# Walking a Minibinder Across Ribosomal Protein L9

The target is 50S ribosomal protein L9 from Anaerolineae, and the chain shown may be only one domain of it.

Target sequence: MRGIRVTKESRKIDVVLVAARYTSKGDRVRVAKGYVRRGPIWGDLMLLPRKDLVERLKSGERIVVGEHAEVPGSFHTVAKVRLDEGRGGEKLVADGKDGVGDELGLPLY

Starting binder, a 78-residue minibinder: SRRVLRVIEETYRDVVDAAESRYISEEAIRRDEEMFRELVMQYLEEEGLAGRPPTEEEREYYERLRRRLMRRMRRLLQ

This is the structural model for those sequences.
Amino acid sequence: MRGIRVTKESRKIDVVLVAARYTSKGDRVRVAKGYVRRGPIWGDLMLLPRKDLVERLKSGERIVVGEHAEVPGSFHTVAKVRLDEGRGGEKLVADGKDGVGDELGLPLY
Amino acid sequence: SRRVLRVIEETYRDVVDAAESRYISEEAIRRDEEMFRELVMQYLEEEGLAGRPPTEEEREYYERLRRRLMRRMRRLLQ
């Protein structure tokens, strides 16, 4: 992160996810790539393992799926991420998605 | 087992891919090494392979990929 300034609209967002890998079965997010806000700036691109995402959501952090906008440090929010209860436990789900397991709709990397 | 070796290799690829997409510094390299260890543990747990001691082969492969990761990242730092 290189100290890129958080936009006014993005100040209500704690984490922006831009890509993910799933387990080989495809039912759970294994790890995501994203940016964590550090006050008025975004941190560097980092890996966010599934457990870290779950812990952040449980602590009240606002996590979104996003796409880079034209201005560096600005993101188009695609969807909010939440924890849903599933038959196998908690699921990571982006708004507007539904499925048996985790479903973020992120590009695979 | 082959599943454990696969987990280690997949974790290596994940860490390298993310690390090559960001600013490189000594601090970042140390975090990559820690992330590699932590993700291996997480992936093994997810696969139901945690809870037993690793075999010698598994330990050796882990160390081989850990060293490869560190060499690769340090080359990028230069």

Every structure and every outcome below is computed: each effect is read from how a structure prediction model scores the interface, and no experiment has confirmed any of them.

1. The first candidate carries V15F + E45N, and its parent, the best design so far, is the starting binder. Introduced into the binder, the pair gives an affinity that is predicted to be compromised, so the parent stays. In the parent, V15 sits on helix 1 and only grazes the target's L47, while E45 on helix 2 has no steady partner. The model does not place the candidate reliably, so its new contacts are unknown. Phenylalanine is much larger than valine and may crowd a spot that offers only a light touch, but the two changes came together and neither can be blamed alone.

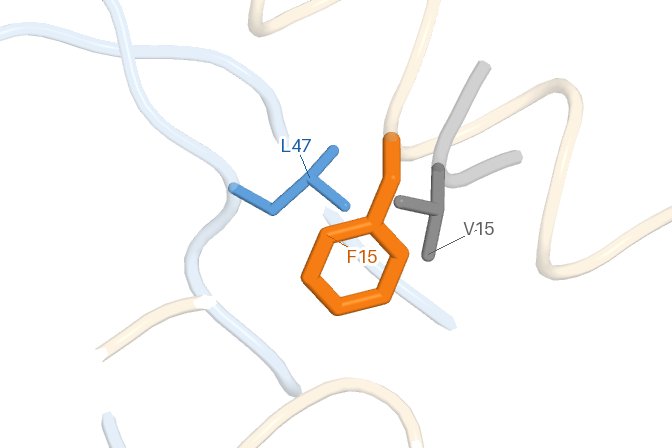
Close-up of V15F with the target's L47, the old side chain in gray, the new one in orange and the target's residue in blue. Throughout, dashed lines are the polar contacts of just the one model drawn; only those that persist from model to model count as bonds in the text.

2. The next candidate carries S21E + I24M. The pair is likely, relative to the parent, beneficial for binding the target, and it is carried forward as the new parent. S21, near the end of helix 1, lightly touches the target's K33 and L45. E21 forms a salt bridge with K33 and packs against L45. A negative side chain facing a lysine is a plausible reason for the gain. M24, in the loop that follows, has no steady target contact, just like I24 before it, though its share is not isolated. Nearby, the binder's D17 trades its salt bridge with K33 for one with the target's R21.

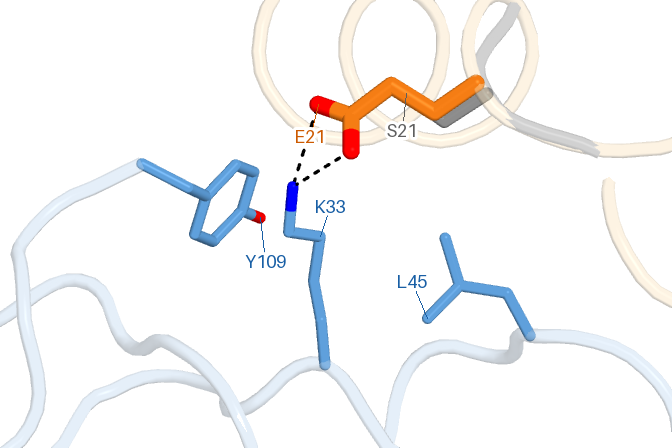
Close-up of S21E with the target's K33, L45 and Y109.

3. This candidate makes a single change, R22N. Relative to the parent, it probably binds far worse, and it is dropped. R22 lies in the loop after helix 1, where it packs against the target's D44 and its side chain hydrogen-bonds to the backbone of L45. With N22 the model no longer settles on a dependable pose. Asparagine is shorter and uncharged, so it probably cannot replace both the reach of arginine and its attraction to the acidic D44.

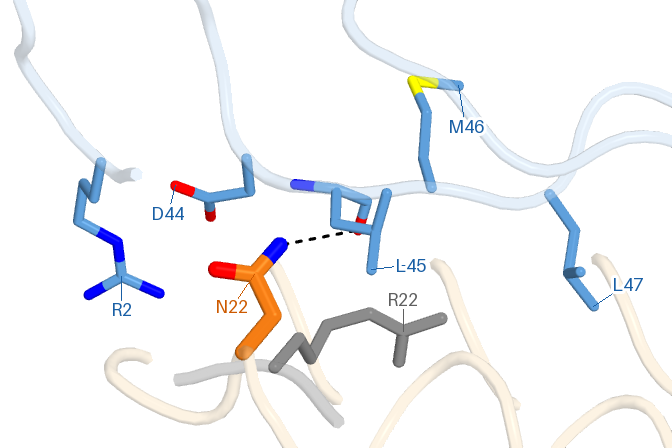
Close-up of R22N with the target's R2, D44, L45, M46 and L47.

4. Here the changes are Y23R + M35S. Introduced into the binder, they give an affinity that is predicted to be severely compromised, and the parent is kept. Y23, in the same loop, uses its own backbone to hydrogen-bond with the target's D44. M35, on helix 2, packs against the target's L47 and P49. Neither new residue can be placed with confidence. Serine is far smaller than methionine and would leave less surface against L47 and P49, which may be part of the problem. The role of Y23R stays open, since the old contact there did not depend on the side chain.

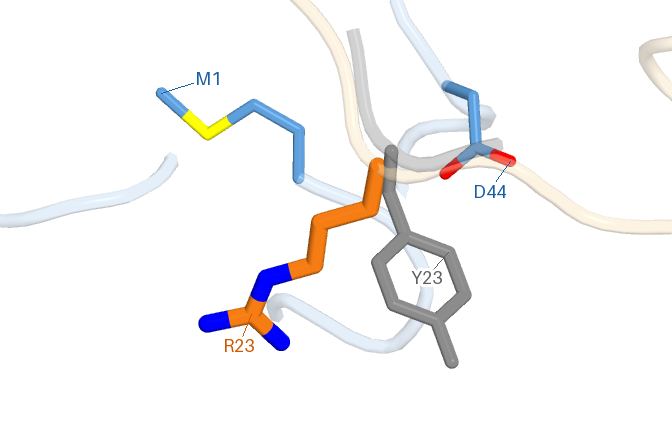
Close-up of Y23R with the target's M1 and D44.

5. This candidate changes one residue, Y43L. It is likely, relative to the parent, detrimental to binding the target, and it is not carried forward. Y43, on helix 2, lies against the target's R30, and L43 still does. The surroundings shift, however. The binder's E46 and E47 lose their salt bridges with R30, and Q42 gives up its hydrogen bond to the backbone of R30 and packs on P49 instead. D14 gains a salt bridge with R30, which does not seem to make up for the rest. Leucine lacks the aromatic ring that can sit favorably against a positive arginine, a likely reason for the weaker prediction.

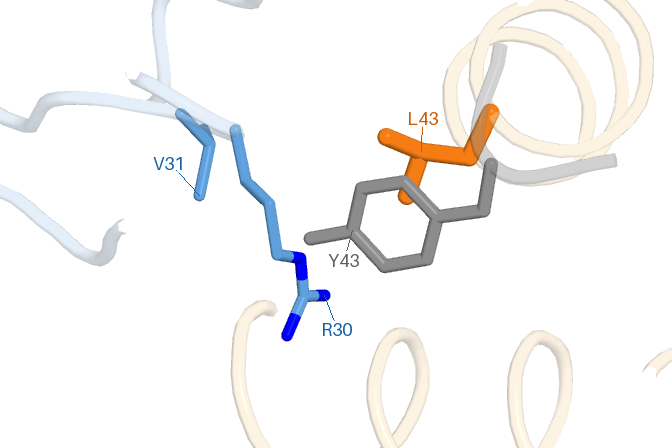
Close-up of Y43L with the target's R30 and V31.

6. The next candidate combines R13H + M35G. Relative to the parent, it probably binds far worse, so the parent stands. R13, on helix 1, makes only slight contact with the target's R21, whereas M35 packs against L47 and P49. The candidate has no trustworthy pose to compare. Glycine has no side chain to offer L47 and P49, and it also tends to loosen a helix, so M35G is a reasonable suspect. R13H was never tried alone, and its effect is unknown.

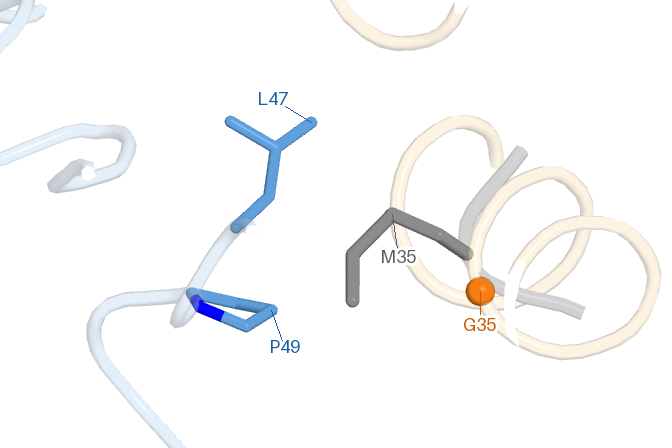
Close-up of M35G with the target's L47 and P49.

7. This candidate carries D17N + L39Q. Introduced into the binder, the pair gives an affinity that is predicted to be severely compromised, and it is set aside. D17, on helix 1, holds a salt bridge with the target's R21 in this parent, and L39, on helix 2, packs on P49. Neither replacement can be located reliably. Asparagine removes the negative charge that pairs with arginine, and glutamine puts a polar group where a nonpolar one met proline. Either could hurt, and this candidate cannot separate them.

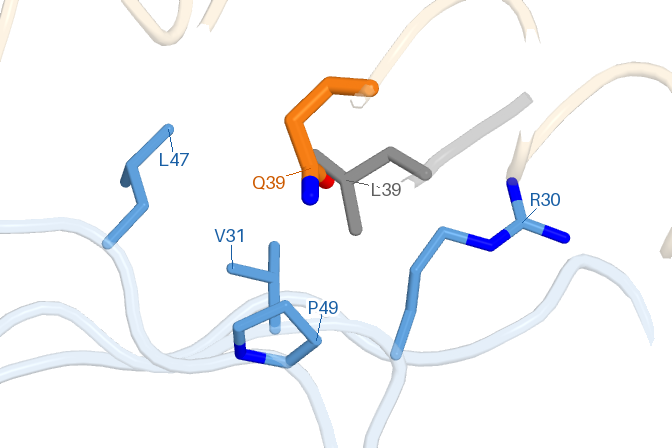
Close-up of L39Q with the target's R30, V31, L47 and P49.

8. The change here is E38Q, alone. It is likely, relative to the parent, neutral for binding the target, and the parent is retained. E38, on helix 2, only brushes the target's P49, and Q38 has no steady target contact at all. Proline carries no charge, so swapping glutamate for the similarly sized, uncharged glutamine probably gives up little.

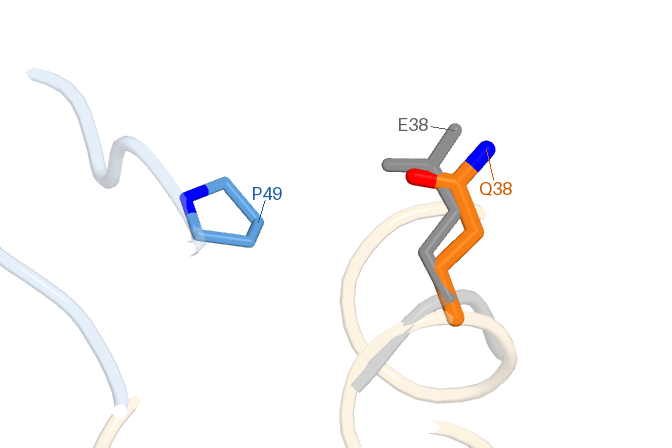
Close-up of E38Q with the target's P49.

9. This candidate pairs E27P + L39M. Relative to the parent, it probably binds far worse, and it goes no further. E27, on helix 2, has no steady target contact, while L39 packs on the target's P49. The model gives no reliable placement for either new residue. Methionine is nonpolar like leucine, so the more obvious hazard is the proline, which fits poorly inside a helix and may disturb the binder's own fold. That remains an inference, because the changes were not tested apart.

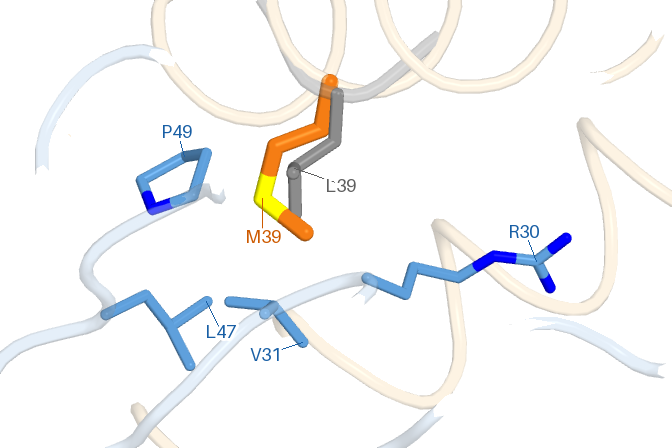
Close-up of L39M with the target's R30, V31, L47 and P49.

10. The changes are R31P + E45A, both on helix 2. Introduced into the binder, they give an affinity that is predicted to be severely compromised, and the parent is kept. Neither R31 nor E45 has a steady target contact, so lost contacts at these two positions cannot explain the result. As with the previous candidate, a proline within a helix may damage the shape that presents the other residues, although E45A is not ruled out.

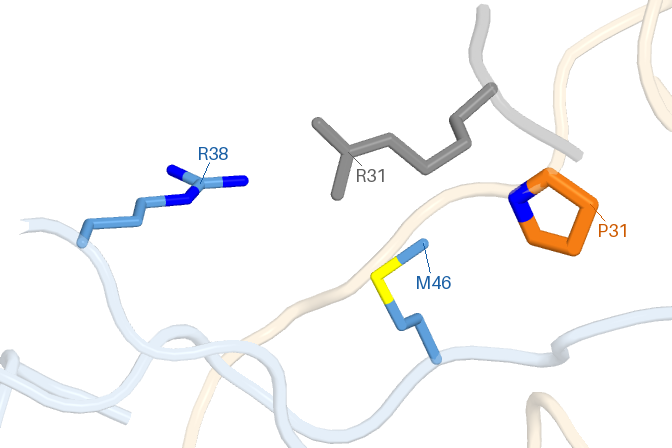
Close-up of R31P, with the candidate laid onto the parent's pose, near the target's R38 and M46.

11. This candidate carries E20M + M35Q. The pair is likely, relative to the parent, strongly beneficial for binding the target, and it becomes the new parent. At position 20, on helix 1, neither residue has a steady target contact. Q35 still packs on the target's L47 but no longer on P49. Elsewhere, E10 adds a salt bridge with R21, D17 swaps its salt bridge with R21 for one with K33, and R22 now packs on L45. In exchange, D14 no longer packs on R21, though its salt bridge there remains, and Q42 loses its hydrogen bond to the backbone of R30. The rearranged charge pairs may help, but such a mixed trade does not fully explain so large a gain, nor show which change drives it.

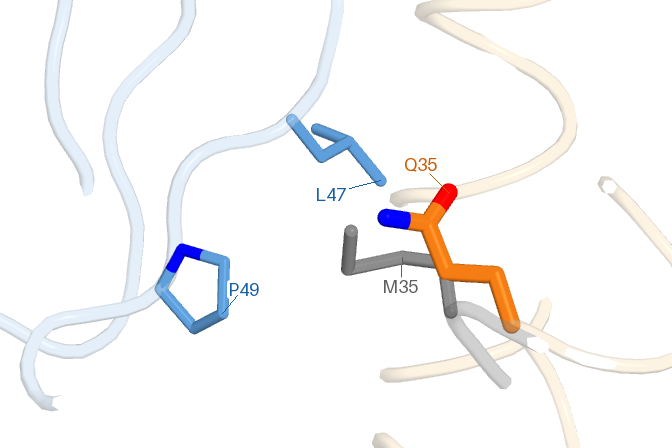
Close-up of M35Q with the target's L47 and P49.

12. Next comes Y43Q + Y62F. Relative to the parent, this candidate probably binds far worse, and it is discarded. Y43 packs on the target's R30, while Y62, on helix 3, has no steady target contact. The model offers no dependable pose for the candidate. Glutamine, like the leucine tried earlier at position 43, has no aromatic ring to lay against the arginine, which may account for some of the loss. Y62F is not isolated.

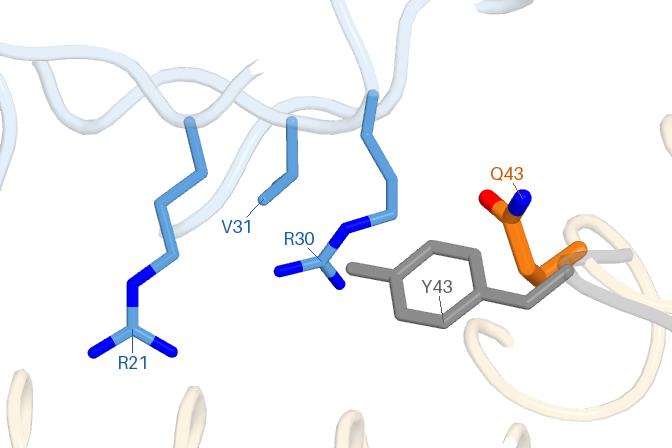
Close-up of Y43Q with the target's R21, R30 and V31.

13. This candidate makes one change, L39Y. Introduced into the binder, it gives an affinity that is predicted to be severely compromised, and the parent stays. L39 packs on the target's P49, and Y39 cannot be placed with confidence. Tyrosine is larger than leucine and carries a polar hydroxyl, so it probably does not fit the space leucine fills. Here the loss belongs to position 39 alone.

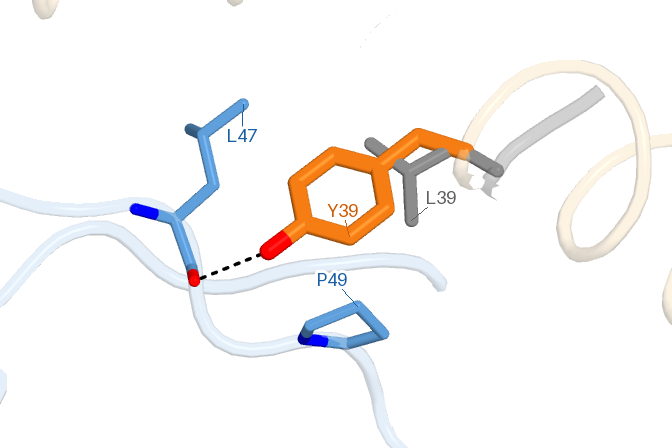
Close-up of L39Y with the target's L47 and P49.

14. The same change returns with a partner, as L39Y + Q42L. The pair is likely, relative to the parent, highly detrimental to binding the target, and it is rejected. In this parent both L39 and Q42 pack on the target's P49, and neither replacement has a reliable position. Since L39Y alone was predicted to do similar harm, it may be enough to explain this result. The candidate therefore says little about Q42L.

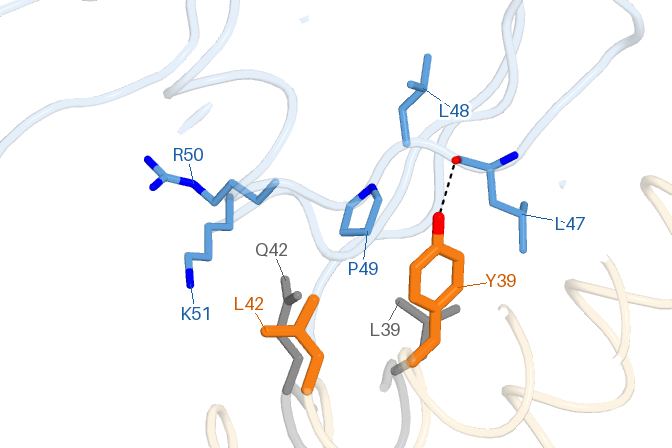
Close-up of L39Y + Q42L with the target's L47, L48, P49, R50 and K51.

15. The change is E10L. Relative to the parent, it probably binds far worse, and it is not kept. E10, on helix 1, forms salt bridges with the target's R21 and R30, and L10 only skims R30. D17 moves its salt bridge from K33 to R21, D14 packs on R21 again, and Y43 touches V31, yet these adjustments do not appear to compensate. Leucine has no charge to offer two arginines, which is the likely reason.

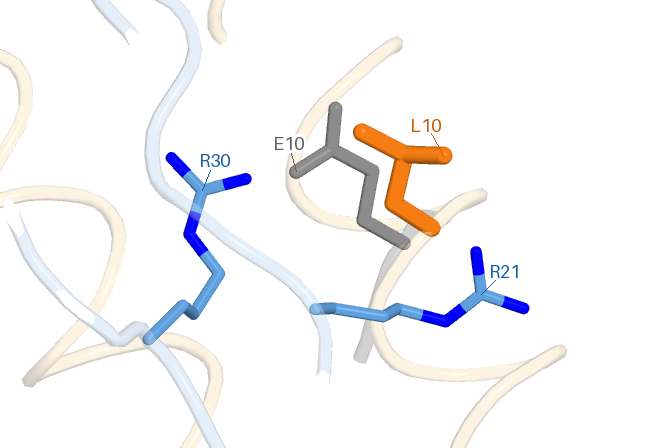
Close-up of E10L with the target's R21 and R30.

16. This candidate carries Q42L by itself. Introduced into the binder, it gives an affinity that is predicted to be improved, and it becomes the new parent. Q42 packs on the target's P49, and L42 packs on both P49 and K51. A nonpolar side chain probably suits proline better than a polar one, and it can also lie along the carbon chain of a lysine.

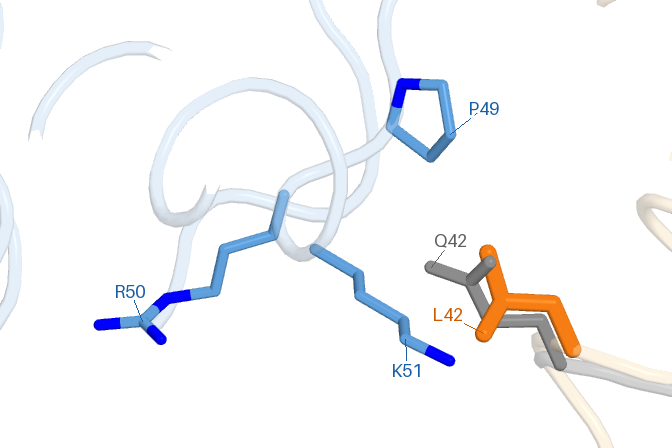
Close-up of Q42L with the target's P49, R50 and K51.

17. The last candidate combines D17E + Q35M. The pair is likely, relative to the parent, highly detrimental to binding the target, and the parent stays. D17 holds a salt bridge with the target's K33, and Q35 packs on L47. Neither E17 nor M35 can be placed reliably. Glutamate keeps the negative charge but is longer, which may upset a close pairing. Q35M restores the starting residue at that position, and the two effects cannot be separated.

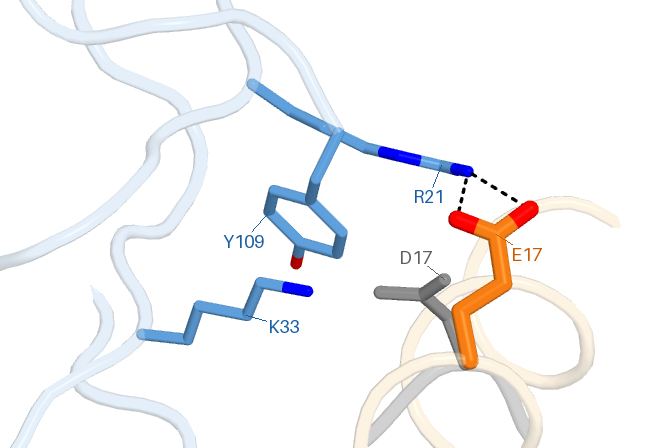
Close-up of D17E with the target's R21, K33 and Y109.

The best design overall is therefore the candidate with Q42L, which also carries S21E, I24M, E20M and M35Q. It is predicted to bind far better than the starting binder.

Final binder: SRRVLRVIEETYRDVVDAAMERYMSEEAIRRDEEQFRELVMLYLEEEGLAGRPPTEEEREYYERLRRRLMRRMRRLLQ

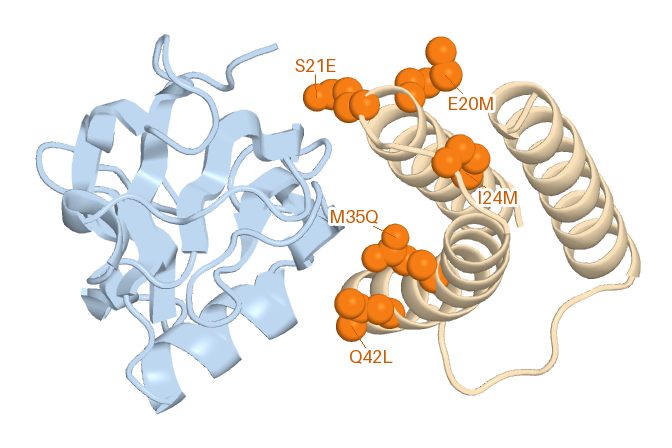
The whole final complex, with the target in pale blue, the binder in pale orange and the side chains that differ from the start as orange spheres.

What this target wants, as far as the predictions show, is a negatively charged binder face set against its basic residues, with a small nonpolar patch beside it. On helix 1, E10, D14, D17 and E21 face the target's R21, R30 and K33, and E46 and E47 on helix 2 meet R30. The predictions favor keeping acids here. The evidence is clearest at position 10, while both changes at D17 came with partners. Position 43 favors an aromatic side chain against R30. Position 39 favors leucine against P49, with tyrosine clearly disfavored, and position 42 favors leucine over glutamine. Position 35 favors a side chain long enough to reach L47. Glutamine appears in the best design, but its advantage over methionine is not isolated, and serine and glycine appear only in losing pairs. In the loop, R22 is worth keeping for D44 and L45. Prolines within helix 2 are best avoided, though neither was tested alone.